# Changing a nanobody loop against spermidine synthase

Target, spermidine synthase: MEIKIDVPVGKKGIWEIDEFEISERQAQEFNMRALFQFSSSNSDRRVEAGTYKRLVRDGKDTIMSNTPAEINDCAHFIRMAHGKVLINGLGLGVVLTAILKKKEIKSVVVIEKEKDVIDLVAPTFKDKRLTIINEDAYEYKPPKGERYDFVWHDIWDDLCSDNLELMGKLHRKYGRRTSWQDSWGKLICLHQRTR

Starting binder, a nanobody, numbered like the target sequentially along the chain shown: QVQLVESGGGLVQAGGSLRLACIASGRTSSIHVMAWFRQAPGKEREFVAAIVRKDGNTYYGESVKGRFTISRDNAKNTVYLQMNRLKPEDTAVYFCAAAGKTRNPSLFPFYVSFWGQGTQVTVSS

Here is the predicted structure of the unmutated complex.
Amino acid sequence: MEIKIDVPVGKKGIWEIDEFEISERQAQEFNMRALFQFSSSNSDRRVEAGTYKRLVRDGKDTIMSNTPAEINDCAHFIRMAHGKVLINGLGLGVVLTAILKKKEIKSVVVIEKEKDVIDLVAPTFKDKRLTIINEDAYEYKPPKGERYDFVWHDIWDDLCSDNLELMGKLHRKYGRRTSWQDSWGKLICLHQRTR
Amino acid sequence: QVQLVESGGGLVQAGGSLRLACIASGRTSSIHVMAWFRQAPGKEREFVAAIVRKDGNTYYGESVKGRFTISRDNAKNTVYLQMNRLKPEDTAVYFCAAAGKTRNPSLFPFYVSFWGQGTQVTVSS
Repeated sequence: MEIKIDVPVGKKGIWEIDEFEISERQAQEFNMRALFQFSSSNSDRRVEAGTYKRLVRDGKDTIMSNTPAEINDCAHFIRMAHGKVLINGLGLGVVLTAILKKKEIKSVVVIEKEKDVIDLVAPTFKDKRLTIINEDAYEYKPPKGERYDFVWHDIWDDLCSDNLELMGKLHRKYGRRTSWQDSWGKLICLHQRTR
Repeated sequence: QVQLVESGGGLVQAGGSLRLACIASGRTSSIHVMAWFRQAPGKEREFVAAIVRKDGNTYYGESVKGRFTISRDNAKNTVYLQMNRLKPEDTAVYFCAAAGKTRNPSLFPFYVSFWGQGTQVTVSS
């Protein structure tokens, strides 16, 4: 799955959006390692040569990219989503770009704790269905009685089994508010815990 | 804010062994992955090996798998590269590298944050 994003390169505070290239040789080398590292998971973490964007924190942490590997982590949610949607985490707006192309989406609420990320990413989106809220996903309180058709949790900056406990907090929070929810990287983290 | 200093390079006969070390200093709490790359004259930098500090998982380039071993000593903020059964094609400048947090550790060679100055390894036939 390929998703082009219109979010411009730029910098705000410790946050930066820039571009990078992956050569054919780099993609082949990466894919060989990924085949052996993730072969027992349901995740397709391969990449293709091309030019991509990334979100960088503090000059050193690559928080998100629009590479095929990271898009494929979200592919099931993107295909299934319809109706009223809540997303925890804005990132580069990759998931948001994809789902807002779908006419069956009635509304999207995005919770993002980093004001500077909102300032970099949100201006690209001019859709009446979209609301972006600057709050911590764990602290945000949805309006009383609000329900969602789909809830997606994507606030973690690495693949670590410690994230499973935090995912559980969000799943309990939305358990009576939605019939469908999932978290970025959950299956990979479950496989890492059993190894 | 992070400095990486390599040591242990030198001249060795084919079939021999060397052990490289990389000492990290400065804001080392920001390091989540440490790695080795190498560059022969006129060629691009090539991934050699990596170790993730949090879980200790290791990764190897195909050309060195089975011959090289990356390891760490967290008390000394040091990573090592044990190079066995060296070949003339292993001749290169070896660079220590470090990266911050990433959601895709198998992409970390594309996201290196800090580089060392390099140490020369020469393997004679």

Every structure and every verdict below is a structure prediction model's opinion of the interface; nothing here was measured in a laboratory.

## Phe108 to Met and Ser113 to Ala

Both substitutions fell in CDR3, the binder's long third loop. Phe108 had no steady contact with the target, while the side chain of Ser113 hydrogen-bonded to the backbone of the target's Lys60 and rested against that residue. Predicted affinity was about level with the starting design, which remained the baseline. Met108 still found no steady partner, and Ala113 kept the packing but lost the hydrogen bond. Nearby, Pro109 gained contact with target Phe30, and the backbone of Phe110 bonded to Arg54, which may have offset the loss.

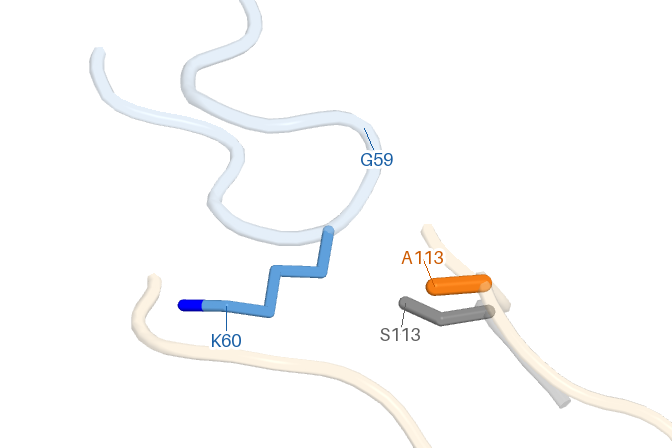
Close-up of Ser113 to Ala beside target residues Gly59 and Lys60, with the old side chain in gray, the new one in orange and the target in blue. These views use one predicted model apiece and draw its polar contacts as dashes; a bond that most other predictions lack is treated as absent in the text.

## Pro109 to Leu

In the baseline, Pro109 of CDR3 lay against the target's Arg33. Replacing it with leucine left the modelled interface essentially unchanged, and the baseline was kept. Leu109 made only slight contact with target Phe30 in place of the arginine. The likely reading is that this position contributed little with either side chain.

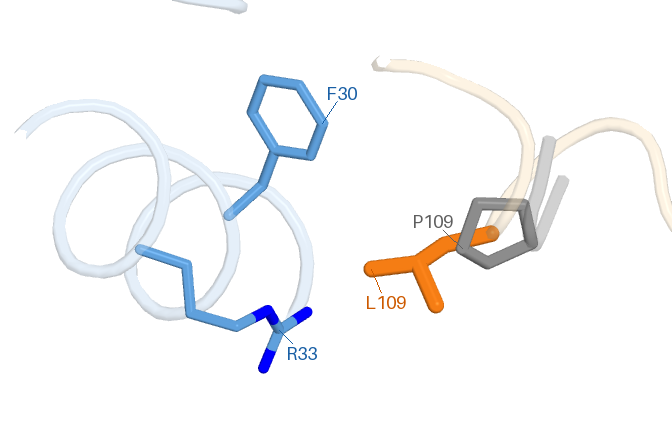
Close-up of Pro109 to Leu, with target residues Phe30 and Arg33.

## Ser106 to Leu and Phe108 to Met

Ser106, in the middle of CDR3, only grazed the target's Phe30, Arg33 and Phe38; Phe108 again had no steady contact. With both replaced, the modelled interface improved, and the pair was carried into a new baseline. Leu106 now packed against Arg33, Ala34, Gln37 and Phe38, and the backbones of Leu106 and Met108 each hydrogen-bonded to Arg33. The larger, greasier side chain at 106 probably helped, although the two substitutions were not separated.

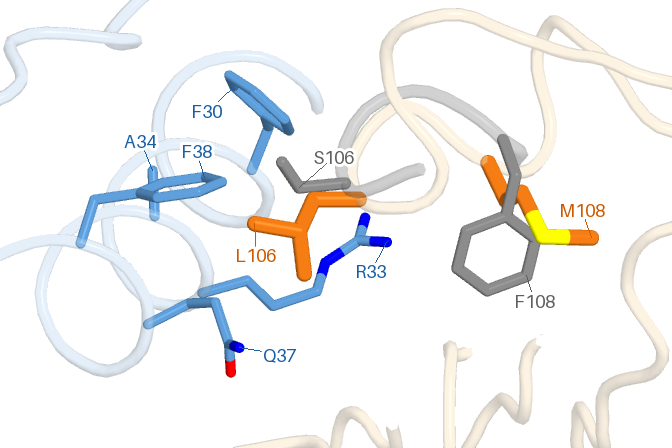
Close-up of Ser106 to Leu and Phe108 to Met, with target residues Phe30, Arg33, Ala34, Gln37 and Phe38.

## Val52 to Ile, Leu107 to Ile and Ser113 to Ala

This design changed CDR2 as well as CDR3. Val52 lightly touched the target's Cys160, Leu107 packed against Phe30 and Val47, and Ser113 held its hydrogen bond to the backbone of Lys60. The modelled interface deteriorated severely, so none of the three was kept. The model could no longer place the binder with confidence, leaving no new contacts to interpret. All three changes were modest in size and polarity, and the contacts do not show which one mattered.

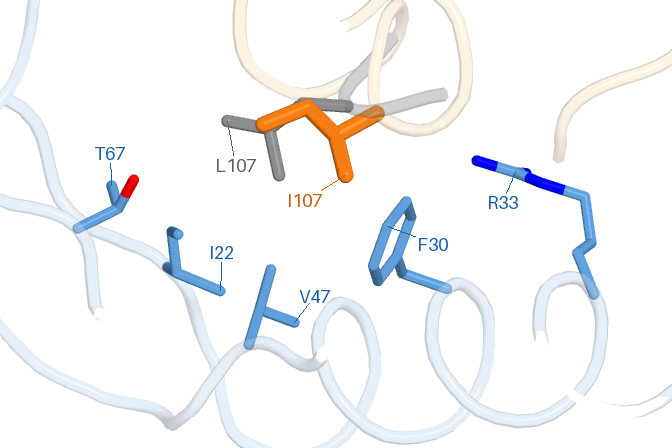
Close-up of Leu107 to Ile, with target residues Ile22, Phe30, Arg33, Val47 and Thr67.

## Asn57 to Ser, Leu106 to Trp and Met108 to Gln

Asn57, in CDR2, skimmed the target's Gln192 and Arg195. Leu106 supplied the packing along Arg33, Ala34, Gln37 and Phe38, and the backbone of Met108 bonded to Arg33. Predicted affinity fell steeply with this trio, and the baseline stood. No trustworthy placement emerged. Tryptophan may have been too bulky for the space leucine had filled, but its two companions could also have contributed.

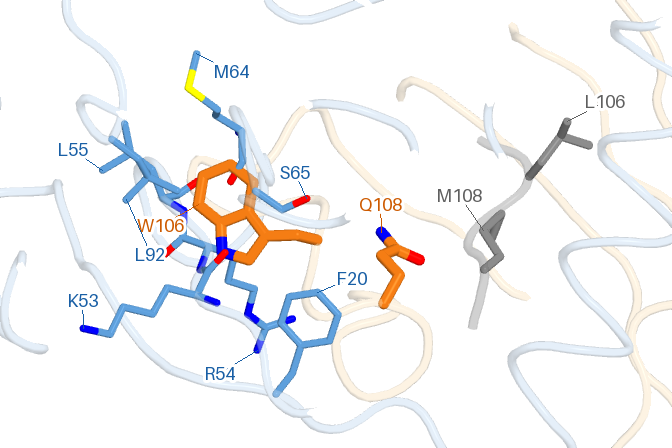
Close-up of Leu106 to Trp and Met108 to Gln, the variant laid onto the earlier design's pose, with target residues including Arg54, Leu55, Met64 and Leu92.

## Arg103 to Leu and Leu107 to Arg

Arg103 was the busiest residue of CDR3. It formed a salt bridge with the target's Asp154, its side chain hydrogen-bonded to the backbones of Ile63 and Trp156, and it packed against Ile63, Met64, Glu70, Asp157 and Trp184. Leu107 lay against Phe30 and Val47. The outcome was a drastic deterioration of the modelled interface, with no reliable pose, and both substitutions were dropped. Leucine at 103 has no charge with which to replace the salt bridge, a plausible cause, though the new arginine at 107 may have done harm too.

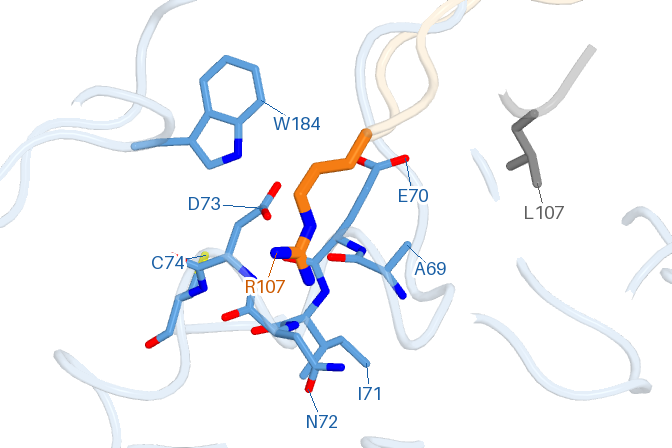
Close-up of Leu107 to Arg, the variant laid onto the earlier design's pose, with target residues including Ala69, Glu70, Asp73 and Trp184.

## Tyr111 to Glu

Near the end of CDR3, Tyr111 packed against the target's Thr62 and hydrogen-bonded to Glu70. Changing it to glutamate raised predicted affinity, and Glu111 joined the baseline. The new side chain still rested on Thr62 but no longer bonded to Glu70. Elsewhere, binder Glu44 exchanged its salt bridge with Arg25 for a hydrogen bond to Ser23, and Leu107 lost its packing on Phe30. These contacts do not account for the gain.

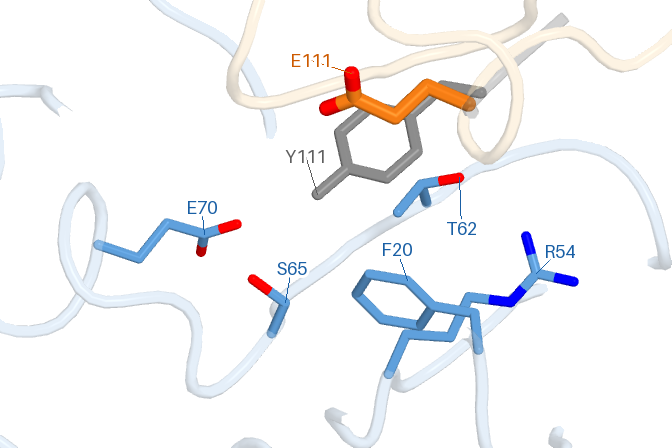
Close-up of Tyr111 to Glu, with target residues Phe20, Arg54, Thr62, Ser65 and Glu70.

## Thr102 to Arg

Thr102 sat between two heavily engaged CDR3 neighbors, and its backbone exchanged a hydrogen bond with the backbone of the target's Asp157. With arginine here, the modelled interface fell apart, and threonine was retained. No dependable pose was left to examine. Because the nearby target residues Asp157 and Asp158 are acidic, a positive charge might have been expected to help; the side chain's size is the likelier problem.

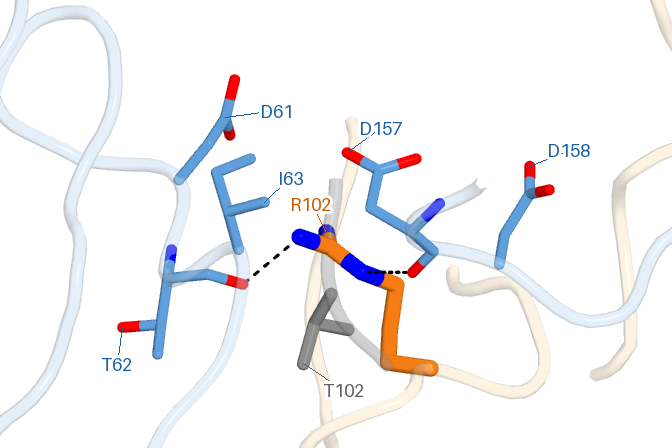
Close-up of Thr102 to Arg, with target residues Asp61, Thr62, Ile63, Asp157 and Asp158.

## Asn104 to Trp and Ser113 to Asp

Asn104 packed against the target's Phe30, and Ser113 still bonded to the backbone of Lys60. Once both had changed, predicted affinity dropped sharply, and the baseline was unaltered. Trp104 kept its contact with Phe30 and Asp113 stayed against Lys60, but the hydrogen bond at 113 was gone. So were the packing of binder Ser30 on Lys60 and the backbone bond from Gly100 to the same lysine. Tryptophan's bulk may have disturbed the fit, but the design cannot separate its effect from that of Asp113.

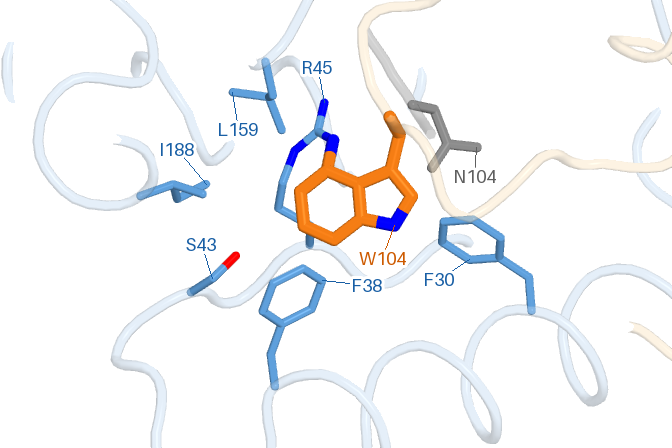
Close-up of Asn104 to Trp, with target residues including Phe30, Phe38, Arg45 and Leu159.

## Asn104 to Gln and Pro105 to Ile

Here Asn104, which packed on the target's Phe30, was changed together with Pro105, which made only slight contact with Leu159. The modelled interface improved, and both substitutions were carried forward. Gln104 hydrogen-bonded to Arg45 and Glu70, while Ile105 packed against Phe38 and Leu159. A longer polar side chain beside charged residues and a hydrophobic one beside hydrophobic residues make a sensible match, though their shares of the gain are unknown. It came despite the loss of the salt bridge between binder Lys101 and Asp158.

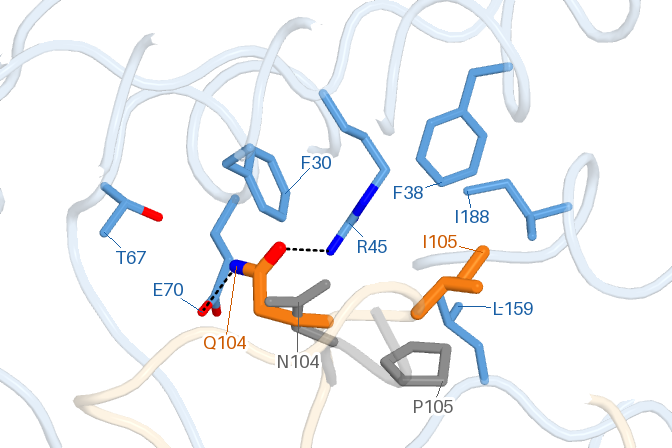
Close-up of Asn104 to Gln and Pro105 to Ile, with target residues including Phe38, Arg45, Glu70 and Leu159.

## Arg103 to Ser

This design tested Arg103 alone, with its salt bridge to the target's Asp154, its hydrogen bonds and its broad packing all in place beforehand. Predicted affinity collapsed, and arginine stayed in the baseline. Ser103 made only faint contact with Glu70, and the whole pose shifted, costing the backbone bonds from Gly100 to Lys60 and from Lys101 to Asp61. Serine is probably too short, and it lacks the charge to do arginine's work.

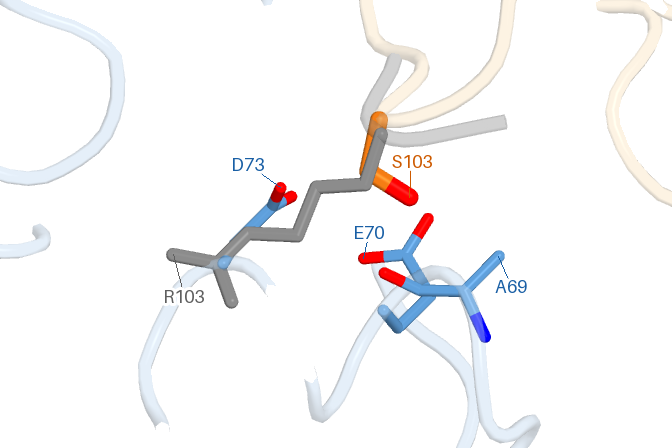
Close-up of Arg103 to Ser, the old binder laid onto the new pose, with target residues Ala69, Glu70 and Asp73.

## Leu106 to Pro and Leu107 to Ile

By now Leu106 packed against the target's Phe30, Arg33, Ala34 and Gln37, and the backbone of Leu107 hydrogen-bonded to Arg33. The paired substitution made the modelled interface plainly worse and was not adopted. Pro106 reached only Arg33 and Gln37, whereas Ile107 preserved the backbone bond. Lost hydrophobic packing at 106 is a reasonable explanation, even though Arg103 gained a salt bridge with Glu70.

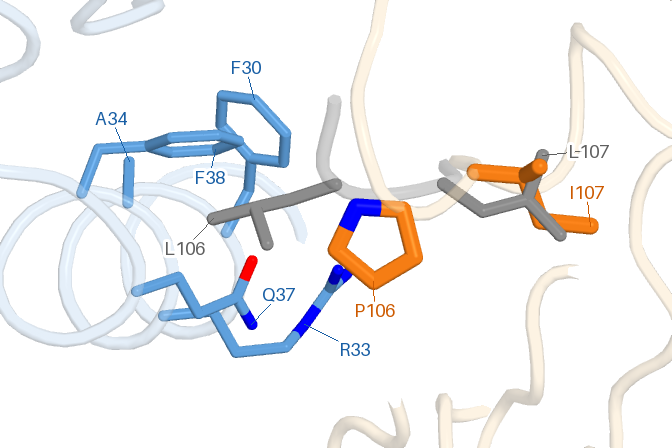
Close-up of Leu106 to Pro and Leu107 to Ile, with target residues Phe30, Arg33, Ala34, Gln37 and Phe38.

## Thr102 to His, Ile105 to Tyr and Phe110 to Val

Thr102 brushed the target's Thr62, Asp157 and Asp158. Ile105 packed on Phe38 and Leu159, and Phe110 on Phe20, Thr62 and Thr67, with a backbone bond to Arg54. Predicted affinity declined clearly, leaving the baseline in place. His102 touched the same residues as before and Tyr105 added Gln37, but Val110 packed only on Phe20 and Arg54. The smaller, non-aromatic side chain at 110 may have cost contact; the other two changes cannot be excluded.

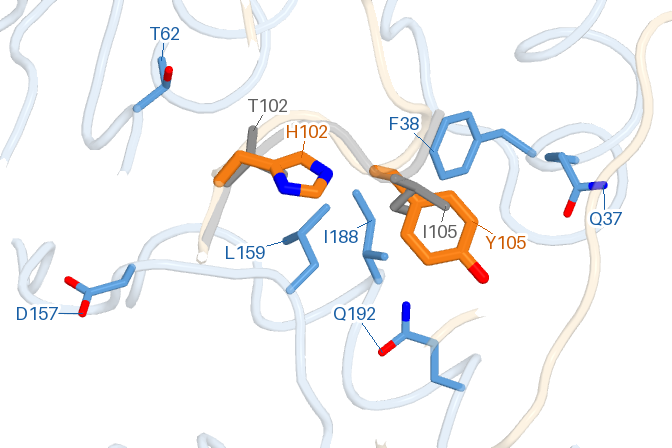
Close-up of Ile105 to Tyr and Thr102 to His, with target residues including Gln37, Phe38, Asp157 and Leu159.

## Pro109 to Glu, Phe110 to Tyr and Ser113 to Ala

Pro109 hardly met the target, near Gln26. Phe110 packed on Phe20, Thr62 and Thr67, and Ser113 bonded to the backbone of Lys60. Together the three substitutions improved the modelled interface, and all entered the baseline. Glu109 remained peripheral, Tyr110 packed on Phe20, Ile22 and Thr62 while keeping its backbone bond to Arg54, and Ala113 kept only its packing on Lys60. Retaining an aromatic ring at 110 probably preserved the packing there, but the source of the gain is unresolved.

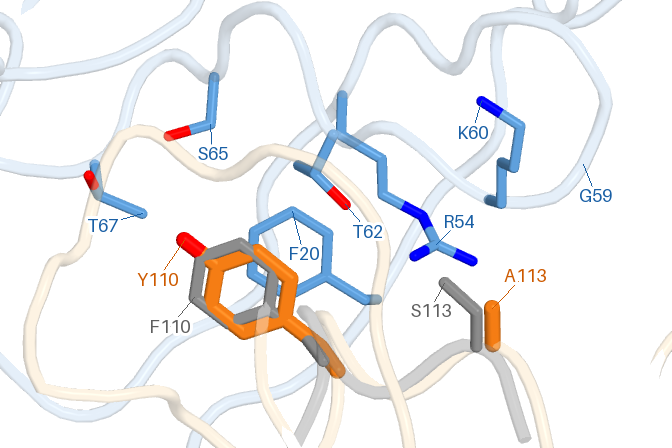
Close-up of Phe110 to Tyr and Ser113 to Ala, with target residues including Phe20, Arg54, Lys60 and Thr62.

## Leu106 to Phe and Tyr110 to Phe

Leu106 packed on the target's Phe30, Arg33, Ala34 and Gln37, and Tyr110 on Phe20, Ile22 and Thr62; each also had a backbone bond to an arginine, Arg33 and Arg54 respectively. The modelled interface deteriorated badly, and neither phenylalanine was kept. Yet both positions retained every one of these contacts, so the contacts do not explain the fall. Phe110 had served in earlier baselines, which casts more suspicion on Phe106 without settling the matter.

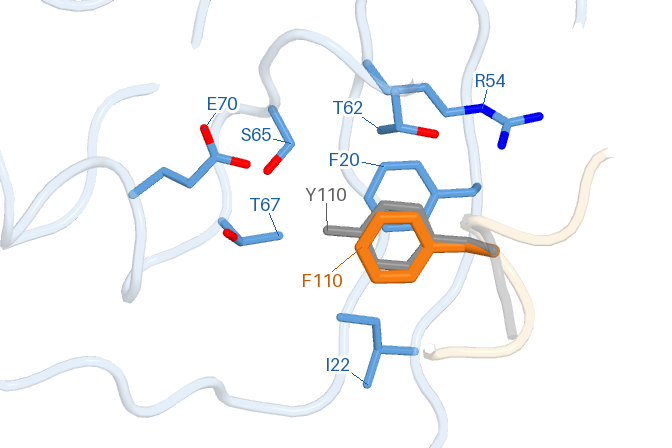
Close-up of Tyr110 to Phe, with target residues including Phe20, Ile22, Arg54 and Thr62.

## Thr102 to Asn and Leu106 to Arg

Thr102 still brushed Thr62, Asp157 and Asp158 of the target, and Leu106 still packed along Phe30, Arg33, Ala34 and Gln37. Predicted affinity plunged with this pair, and the baseline was left unchanged. The model gave no credible pose. Arginine at 106 would have put a positive charge close to the target's own Arg33, a likely source of trouble, though Asn102 was not tested separately.

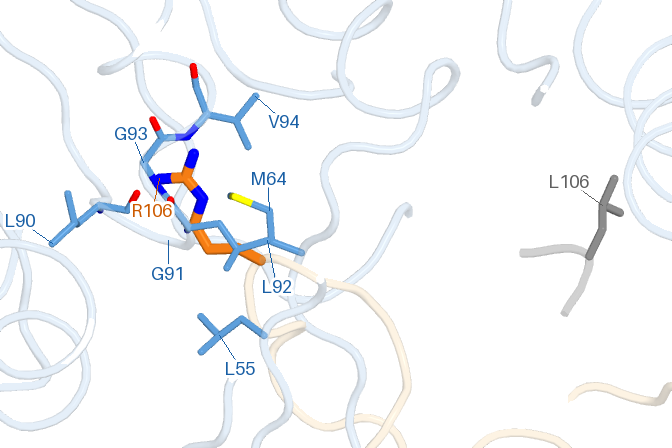
Close-up of Leu106 to Arg, the variant laid onto the earlier design's pose, with target residues including Leu55, Met64, Leu90 and Leu92.

## The final design

The overall best was the design that introduced Glu109, Tyr110 and Ala113, on top of Gln104, Ile105, Leu106, Met108 and Glu111 from earlier baselines. Its predicted affinity was far above that of the starting nanobody.

Final binder: QVQLVESGGGLVQAGGSLRLACIASGRTSSIHVMAWFRQAPGKEREFVAAIVRKDGNTYYGESVKGRFTISRDNAKNTVYLQMNRLKPEDTAVYFCAAAGKTRQILLMEYEVAFWGQGTQVTVSS

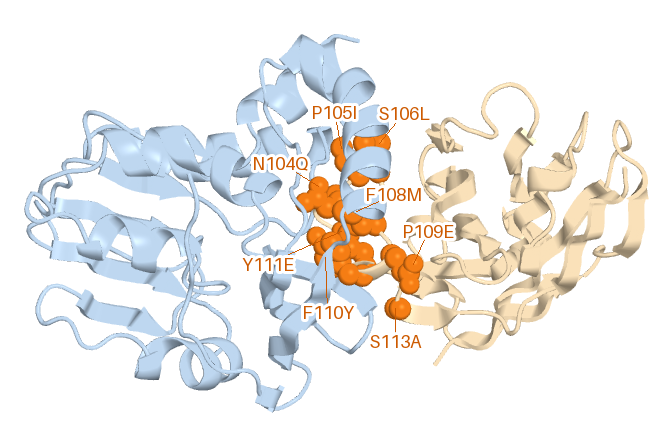
The whole final complex, with the target in pale blue, the binder in pale orange and the side chains that differ from the start shown as orange spheres.

## What this target wants from a binder

The predictions favor a CDR3 that carries most of the interface, with Arg103 at its heart. This position needs a long, positively charged side chain to reach target Asp154 and Glu70; serine alone was ruinous, and leucine failed in company.

At 106, the predictions favor leucine against Phe30, Arg33, Ala34 and Gln37. Tryptophan, proline, phenylalanine and arginine all appeared in designs that lost ground, always with partners. Beside it, glutamine at 104 and isoleucine at 105 suit a polar patch and a hydrophobic one, respectively, though they were credited only as a pair.

Position 110 seems to want an aromatic ring near Phe20 and Thr62: phenylalanine and tyrosine both served in baselines, while valine came with a decline. Thr102 is best left alone, since arginine there was disastrous and histidine and asparagine appeared only in losing combinations. Glutamate at 111 was favored on its own, for reasons the contacts do not reveal.

Positions 109 and 113 look more forgiving. Leucine at 109 was neutral, and alanine at 113 featured in neutral and improved designs, but also in one severe failure with other changes. The main things to avoid are shortening or neutralizing Arg103, enlarging Thr102 and placing a positive charge next to Arg33.